# Mutating a nanobody against an antibiotic biosynthesis monooxygenase

The target was an antibiotic biosynthesis monooxygenase from Croceimicrobium, possibly a single domain of it.

Target sequence: MGCLEASKCLNFPSKSAIYCLVYRFEVKADSEARFLEAWKELTLLFREHCGGLGSRIHWDSQGHFFAYAQWPDQETRERASDLLPASAQAWRSQMTESCLKIETVLEGEMEIDLLT

Starting nanobody, numbered sequentially: EVQLVESGGGLVQPGGSLRLSCAASGVTFRNNLTGWFRQAPGKGREFVATHRSSGTNSRTNYADSVKGRFTISRDNAGNSVYLQMNSLRAEDTAVYYCLFLPLRASVSDTSGSYWGQGTQVTVSS

Predicted structure:
């Protein structure tokens, strides 16, 4: 055989692909600064300690926020909370206390990336 | 480097007015979040007012306890933010802190919030 096993010679690339999430945040009117501060700090910690690829946060059409986040794969995202340092706990509390609602709106795998 | 200096605090009678100023250096308030928080003795830091802008959009928020009495404003040319405080009450007595949170980067993306050293407001007869 040209390869050790014929099926491995025909294997396609791994199905692990950039994993993306969209979150929506309904933020208390008195807590926008506290929310954004905590969101920034948590996002930096996810990048530094957990393999996160970063995130962007936006105003939504109702004046609240949505954020788009990227991960190398779903498994890395699922392990992230286990890898966060203890310092993240206060930021997580600050973020959740600043919101009336936090929801994951969408999750999925990137098919084509034309962002620069 | 970002530096924030508050001024304009003082002693005032109930029903009086004060105008707080926060002068910033190293930044512009355009395209950033700015605001005011206060801390009374023995209490945590409390939200008073924030203003944020991004592109053509802006949003101002006030604590319910100050709505209609306090107005946040800014002078982008002077790199200052202000808090006009009218109809002051004893419960407004606190140290008032200016806040700056970068939303777009002339600063590194690892920057957190910047705070001034505070200015004392005392409302007493």
């Amino acid at each position: 055989m040209g390869c050790l096993e014929a099926s491995k010679c025909l294997n396609f690339p791994s199905k692990s692909a950039i994993y993306c999430l969209v979150y929506r945040f309904e933020v208390k009117a008195d807590s926008e600064a506290r929310f954004l501060e905590a969101w920034k700090e948590l996002t930096l910690l996810f990048r530094e300690h957990c393999g996160g690829l970063g995130s962007r946060i936006h105003w939504d059409s109702q004046g609240h926020f949505f954020a788009y986040a990227q991960w190398p794969d779903q498994e890395t995202r699922e392990r992230a909370s286990d890898l966060l340092p203890a310092s993240a706990q206060a930021w997580r509390s600050q973020m959740t206390e600043s919101c009336l609602k936090i929801e994951t709106v969408l999750e999925g795998e990137m098919e084509i990336d034309l962002l620069t | 480097e970002v530096q924030l200096v508050e001024s304009g605090g003082g002693l005032v009678q109930p029903g009086g007015s004060l105008r707080l100023s926060c002068a910033a250096s190293g930044v512009t308030f355009r395209n950033n979040l700015t605001g005011w928080f206060r801390q009374a003795p023995g209490k945590g830091r409390e939200f008073v007012a924030t203003h944020r802008s991004s592109g053509t959009n802006s949003r101002t928020n006030y604590a319910d306890s100050v709505k209609g009495r306090f107005t946040i404003s800014r002078d982008n040319a002077g790199n200052s933010v202000y808090l006009q405080m009218n109809s002051l009450r004893a419960e407004d007595t606190a140290v008032y802190y200016c806040l700056f949170l970068p939303l777009r980067a002339s600063v590194s993306d690892t920057s957190g919030s910047y705070w001034g050293q505070g200015t004392q407001v005392t409302v007493s007869s």

Every structure and every effect on binding described here was computed, and none was measured.

## The CDR loops

The first trial changed proline 102 to glutamate, leucine 103 to arginine and serine 113 to asparagine, all in the binder's CDR3. The starting design, the first incumbent, had no reliable placement on the target, so these residues had no known partners. The variant ranked lower and was dropped. It too lacked a credible pose, leaving no contacts to explain the result.

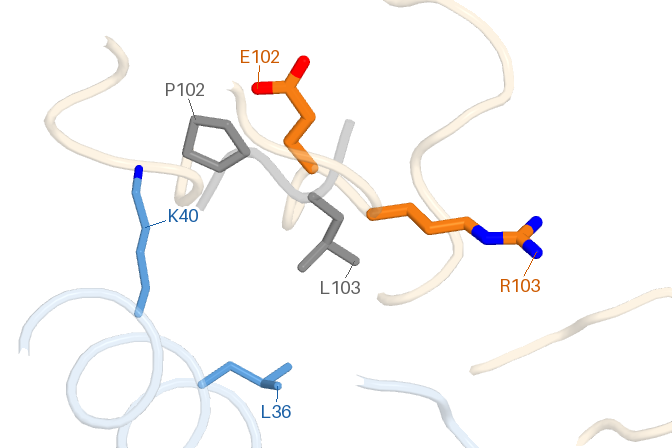
Leucine 103 to arginine and proline 102 to glutamate are shown near target Leu36 and Lys40, with old side chains gray, new ones orange and target residues blue. The close-ups each come from a single predicted structure, whose polar contacts are dashed; some don't hold up in repeat predictions, and the text doesn't count them.

The second trial changed leucine 33 to aspartate in CDR1, serine 58 to aspartate in CDR2 and leucine 101 to valine in CDR3, again without known contacts. The set was predicted to be harmful. It added negative charge and trimmed hydrophobic surface, but with the pose still uncertain, neither could be blamed.

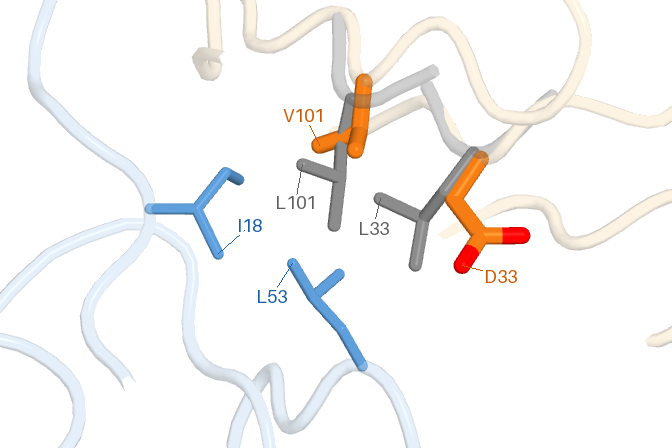
Leucine 101 to valine and leucine 33 to aspartate appear with target Ile18 and Leu53, the old binder laid onto the new pose.

Trial 3 changed arginine 59 to isoleucine in CDR2, and leucine 101 to proline and serine 113 to aspartate in CDR3. None had an established partner. This variant also ranked lower, with no trustworthy placement to interpret, and the starting design remained the incumbent.

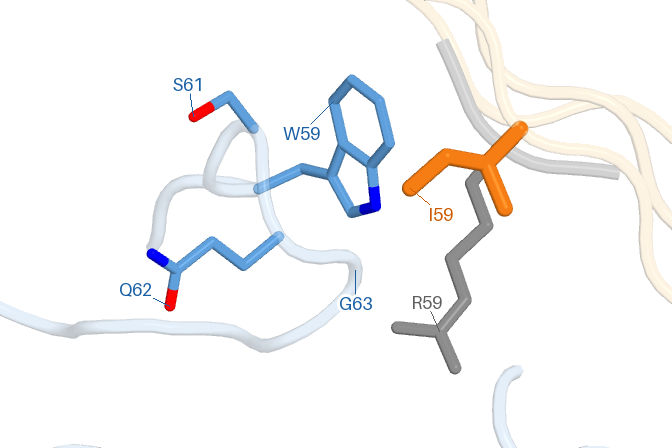
Arginine 59 to isoleucine is drawn with target Trp59, Ser61, Gln62 and Gly63, the old binder laid onto the new pose.

Trial 4 changed leucine 99 to tyrosine and threonine 110 to serine, two more CDR3 positions with no defined contacts. The pair was predicted to boost binding greatly, and the variant became the incumbent. A credible pose emerged, in which binder Tyr99 packed against Ala33 in a target helix, while binder Ser110 grazed target Glu41 and Leu44. Alanine's tiny side chain leaves room for a broad ring, which may have helped seat the nanobody, though the two mutations' contributions could not be separated.

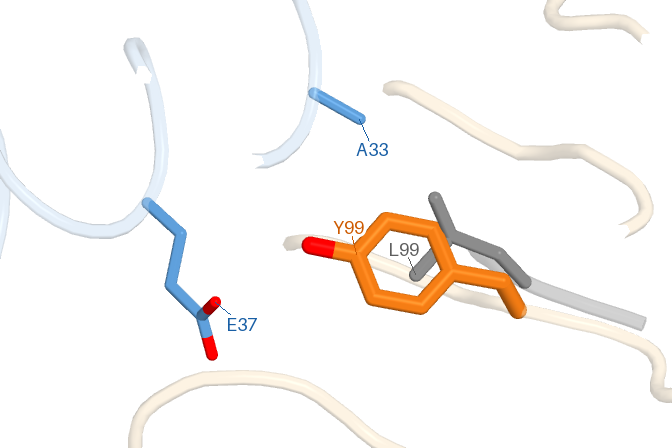
Leucine 99 to tyrosine is shown beside target Ala33 and Glu37.

## CDR2 and the neighboring loops

Trial 5 changed arginine 59 to isoleucine, tyrosine 99 to lysine and serine 110 to phenylalanine. In the incumbent, binder Arg59 lay against Trp59 on a target strand, Tyr99 covered target Ala33, and Ser110 brushed target Glu41 and Leu44. The variant ranked far lower and lost its defined pose. Each mutation offered a plausible cause: isoleucine cannot stack a positive charge on a tryptophan ring, lysine puts a charge by a nonpolar patch, and phenylalanine needs much more room than serine.

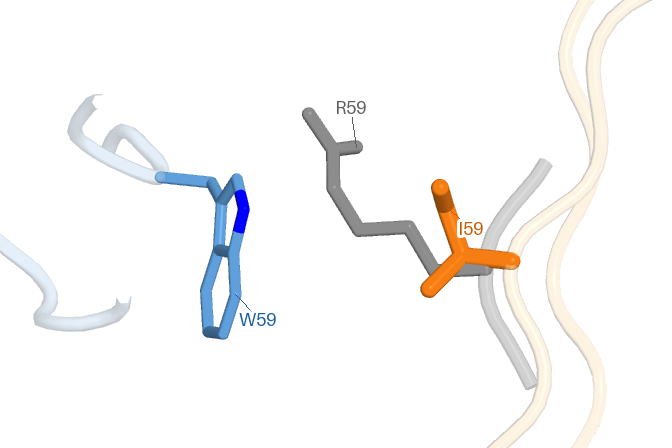
Arginine 59 to isoleucine is shown with target Trp59, the variant laid onto the earlier design's pose.

Trial 6 changed arginine 52 to isoleucine in CDR2 and serine 111 to glycine in CDR3. Binder Arg52 had formed a salt bridge with target Glu32 and packed against target Phe65, while Ser111 had only skimmed target Lys40 and Glu41. The pair was predicted to be harmless but no help, so the incumbent stayed. Binder Ile52 rested on target Glu32 and Trp59, and Gly111 kept the same faint contacts. Nonpolar packing may have offset the lost salt bridge, since exposed ion pairs compete with water and often contribute little.

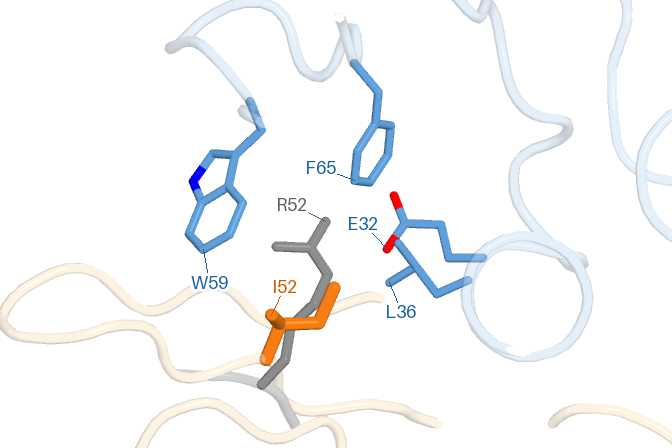
Arginine 52 to isoleucine is drawn among target Glu32, Leu36, Trp59 and Phe65.

In trial 7, the mutations were serine 54 to tyrosine in CDR2 and valine 107 to serine in CDR3. Neither original residue touched the target consistently. The ranking was essentially unchanged, and the incumbent was kept. The replacements found no lasting partners either, which probably explained why such different side chains were tolerated.

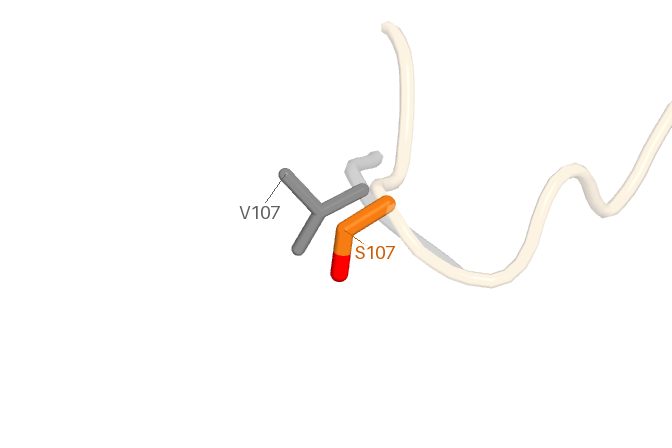
Valine 107 to serine is shown with no target residue close enough to draw.

Trial 8 changed arginine 30 to glycine in CDR1, together with arginine 52 to isoleucine and serine 111 to glycine. Binder Arg30 had no regular partner, Arg52 engaged target Glu32 and Phe65, and Ser111 grazed target Lys40 and Glu41. The variant ranked higher, and all three mutations were carried forward. Binder Ile52 and the unchanged Ser54 now packed against target Trp59, while Gly111 remained marginal.

Only Gly30 distinguished this variant from that of trial 6, so it appeared to supply the gain in this background. It made no steady contact itself, suggesting an indirect effect, perhaps on how the loops settled.

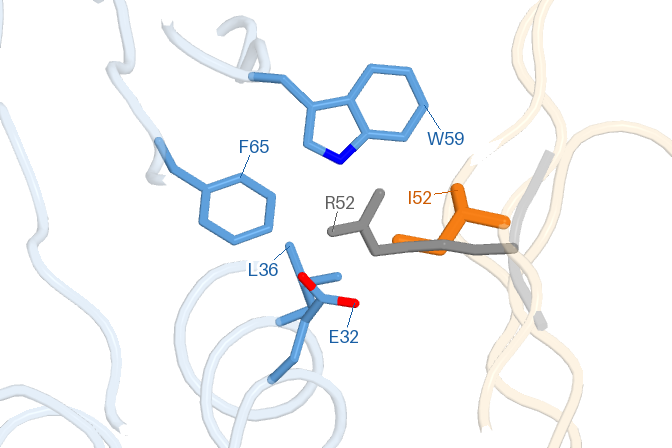
Arginine 52 to isoleucine appears with target Glu32, Leu36, Trp59 and Phe65.

Trial 9 changed leucine 33 to methionine, arginine 59 to leucine and valine 107 to aspartate. Binder Leu33 had packed against target Ala33, and Val107 had no steady partner. Binder Arg59 had lain against target Glu32 and Trp59, with a salt bridge to Glu32 and a hydrogen bond to the backbone of target Gly63. The set was predicted to diminish binding sharply, and no reliable pose survived. Leucine could supply neither of arginine's polar interactions, making position 59 a likely culprit, although the other mutations could have contributed.

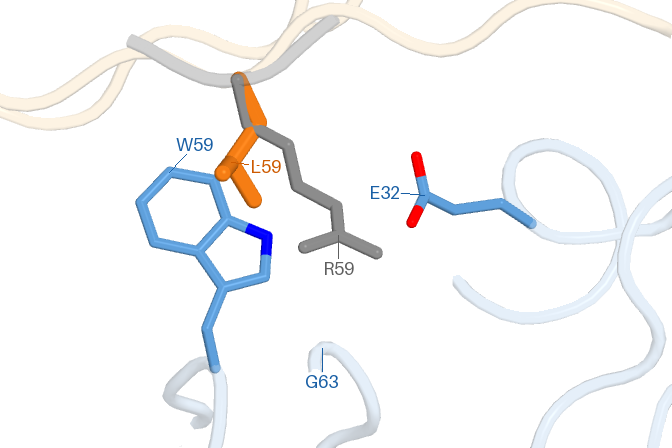
Arginine 59 to leucine is shown with target Glu32, Trp59 and Gly63, the variant laid onto the earlier design's pose.

## CDR3 and the target's helical face

Trial 10 changed proline 102 to serine and alanine 105 to valine. The backbone of binder Pro102 had hydrogen-bonded to target Lys40, and Ala105 had just reached target Arg47. The variant ranked lower and was discarded. Binder Ser102 kept the backbone bond, Val105 packed on target Lys40 and Leu44, and Ile52 gained contact with target Leu36. However, binder Gly112 lost its backbone hydrogen bond to target Glu41. Losing proline's rigidity or adding valine's bulk may have shifted the loop, at a cost the extra packing did not repay.

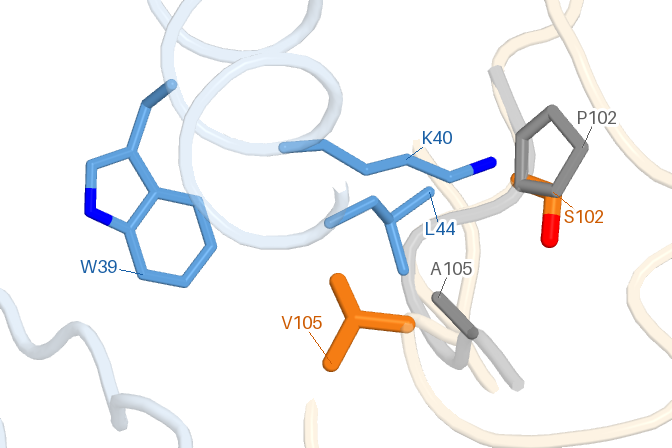
Alanine 105 to valine and proline 102 to serine are drawn with target Trp39, Lys40 and Leu44.

Trial 11 changed arginine 104 to glycine and valine 107 to serine, neither of which had held a consistent contact. The pair was predicted to be helpful, and this variant took over as the incumbent. Binder Gly104 only brushed target Lys40 and Ser107 stayed free, but their neighbors gained. Leu103 packed against target Lys40, and the backbones of Gly111 and Ser113 hydrogen-bonded to target Glu41 and Glu37, respectively. Binder Ser54 lost its contact with target Trp59.

Glycine may have let the loop bend closer while removing a positive charge near target Lys40. Ser107 had been part of a neutral pair in trial 7, but neither mutation was tested alone.

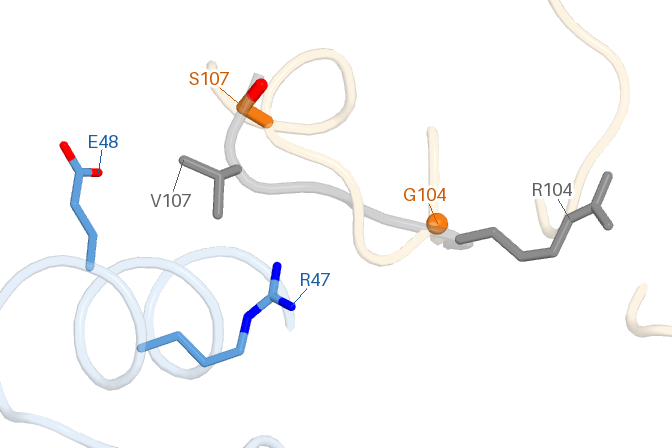
Valine 107 to serine and arginine 104 to glycine are shown with target Arg47 and Glu48.

Trial 12 changed leucine 101 to arginine, glycine 104 to glutamate and serine 110 to glutamate. Binder Leu101 had packed on target Leu36 and Glu37, Gly104 had grazed target Lys40, and Ser110 had lightly touched target Lys40, Glu41 and Leu44. The variant ranked far lower, with no dependable pose. Although the target carried opposite charges nearby, these long, charged side chains may have crowded a close-fitting loop, and binder Glu110 may have been repelled by target Glu41.

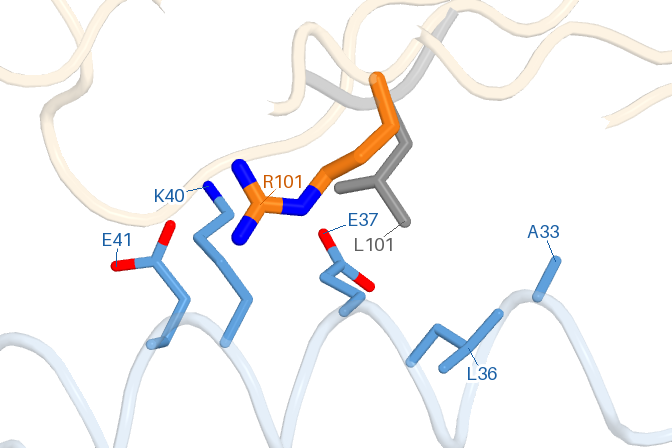
Leucine 101 to arginine is drawn with target Ala33, Leu36, Glu37, Lys40 and Glu41, the variant laid onto the earlier design's pose.

Trial 13 changed tyrosine 99 to leucine and glycine 111 to serine, restoring the starting residues. Binder Tyr99 had covered target Ala33, and the backbone of Gly111 had bonded to target Glu41. The reversions were predicted to diminish binding and were not kept. Leu99 and Ser111 made only glancing contact with those partners, though binder Ser54 regained target Trp59. The pose survived without tyrosine, but its ring probably covered the helix better, and glycine may have eased the backbone's approach.

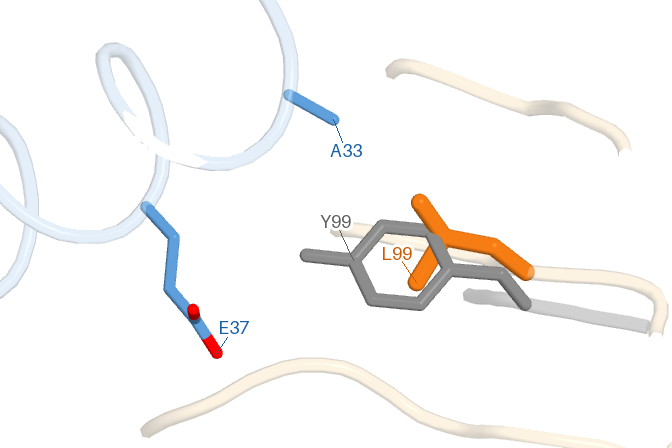
Tyrosine 99 to leucine appears beside target Ala33 and Glu37.

Trial 14 changed leucine 101 to arginine and glycine 112 to glutamate. Binder Leu101 had rested on target Leu36 and Glu37, and the backbone of Gly112 had hydrogen-bonded to target Glu41. The pair was predicted to be very harmful, and the pose became uncertain. As in trial 12, Arg101 brought a charge to a hydrophobic contact, while Glu112 could have repelled target Glu41 or strained the loop. Either might have sufficed.

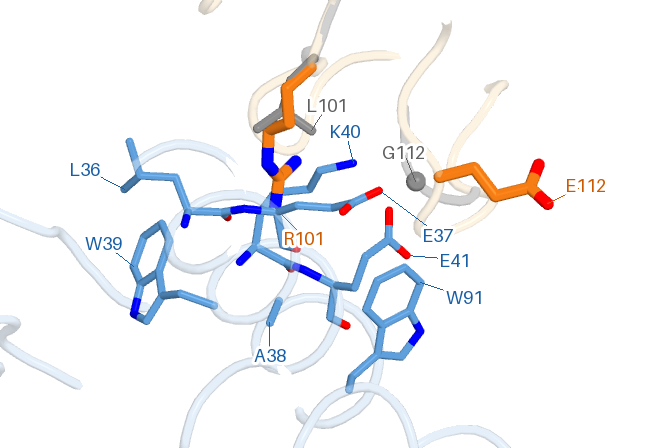
Leucine 101 to arginine and glycine 112 to glutamate are shown with target residues Leu36 through Glu41 and Trp91, the variant laid onto the earlier design's pose.

## Where CDR2 and CDR3 meet the target

Trial 15 changed isoleucine 52 to arginine, tyrosine 99 to leucine and serine 108 to threonine. Binder Ile52 had packed on target Glu32 and Leu36, Tyr99 had covered target Ala33, and Ser108 had no steady partner. The variant ranked far lower, leaving the incumbent in place.

Binder Arg52 recovered its salt bridge to target Glu32 and packed on that residue, Trp59 and Phe65. Binder Leu33 and Asn61 also gained contacts with target Glu32, as did Asn57 with target Trp59, while Thr108 stayed free. Yet Leu99 hardly reached target Ala33, and binder Leu103 came away from target Lys40. Looser CDR3 packing may have outweighed the gains, though the contacts did not fully explain so large a drop.

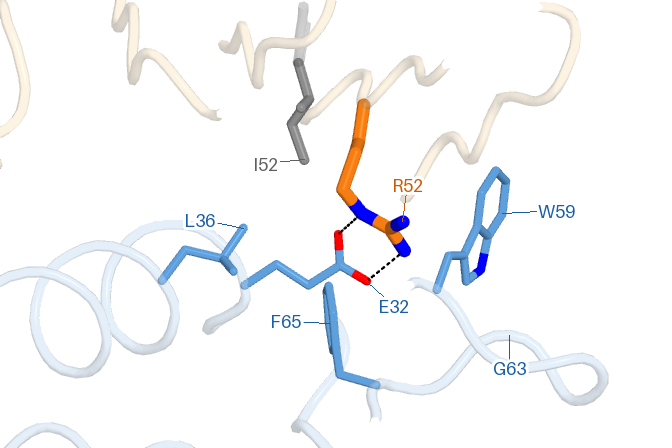
Isoleucine 52 to arginine is drawn with target Glu32, Leu36, Trp59, Gly63 and Phe65.

## The interface as a whole

The best design came from trial 11. It ranked far higher than the start and had a confidently predicted interface, carrying Gly30, Ile52, Tyr99, Gly104, Ser107, Ser110 and Gly111 as its mutations.

Final nanobody: EVQLVESGGGLVQPGGSLRLSCAASGVTFGNNLTGWFRQAPGKGREFVATHISSGTNSRTNYADSVKGRFTISRDNAGNSVYLQMNSLRAEDTAVYYCYFLPLGASSSDSGGSYWGQGTQVTVSS

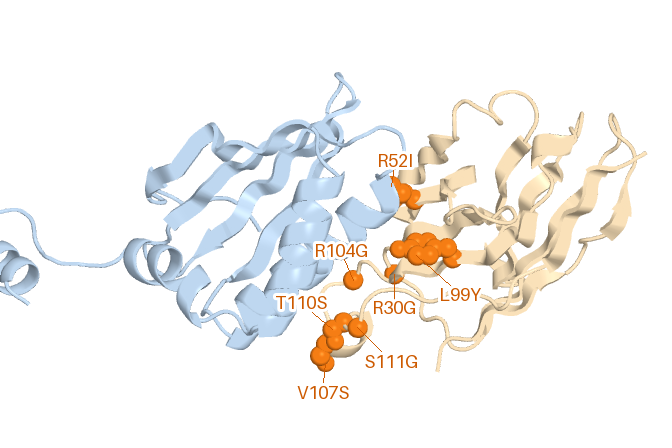
The final complex shows the target in pale blue and the binder in pale orange, with side chains that differ from the start as orange spheres.

The predictions favored nonpolar cover for the target's helical face. Binder Tyr99, Leu33 and framework Phe37 met target Ala33, while binder Ile52, Leu101 and Leu103 gathered on target Leu36. Alongside, framework Phe47 rested on target Asp30, and binder Arg59 paired with target Glu32 while lying against target Trp59.

The target's other charged residues were engaged largely by the CDR3 backbone. Binder Pro102 and Asp109 bonded to target Lys40, Ala105 to target Arg47, and Gly111 and Gly112 to target Glu41. Binder Ser113 bonded to target Glu37 through both backbone and side chain.

With the caution that mutations were tested in groups, the models favored an aromatic ring at binder position 99, leucine at 101, arginine at 59, glycine at 30, and small residues at 104 and 110 through 112. They disfavored variants that replaced Arg59 with an aliphatic residue, put a charge at 99 or 101, or added bulk or acidic side chains where CDR3 approached target Glu41.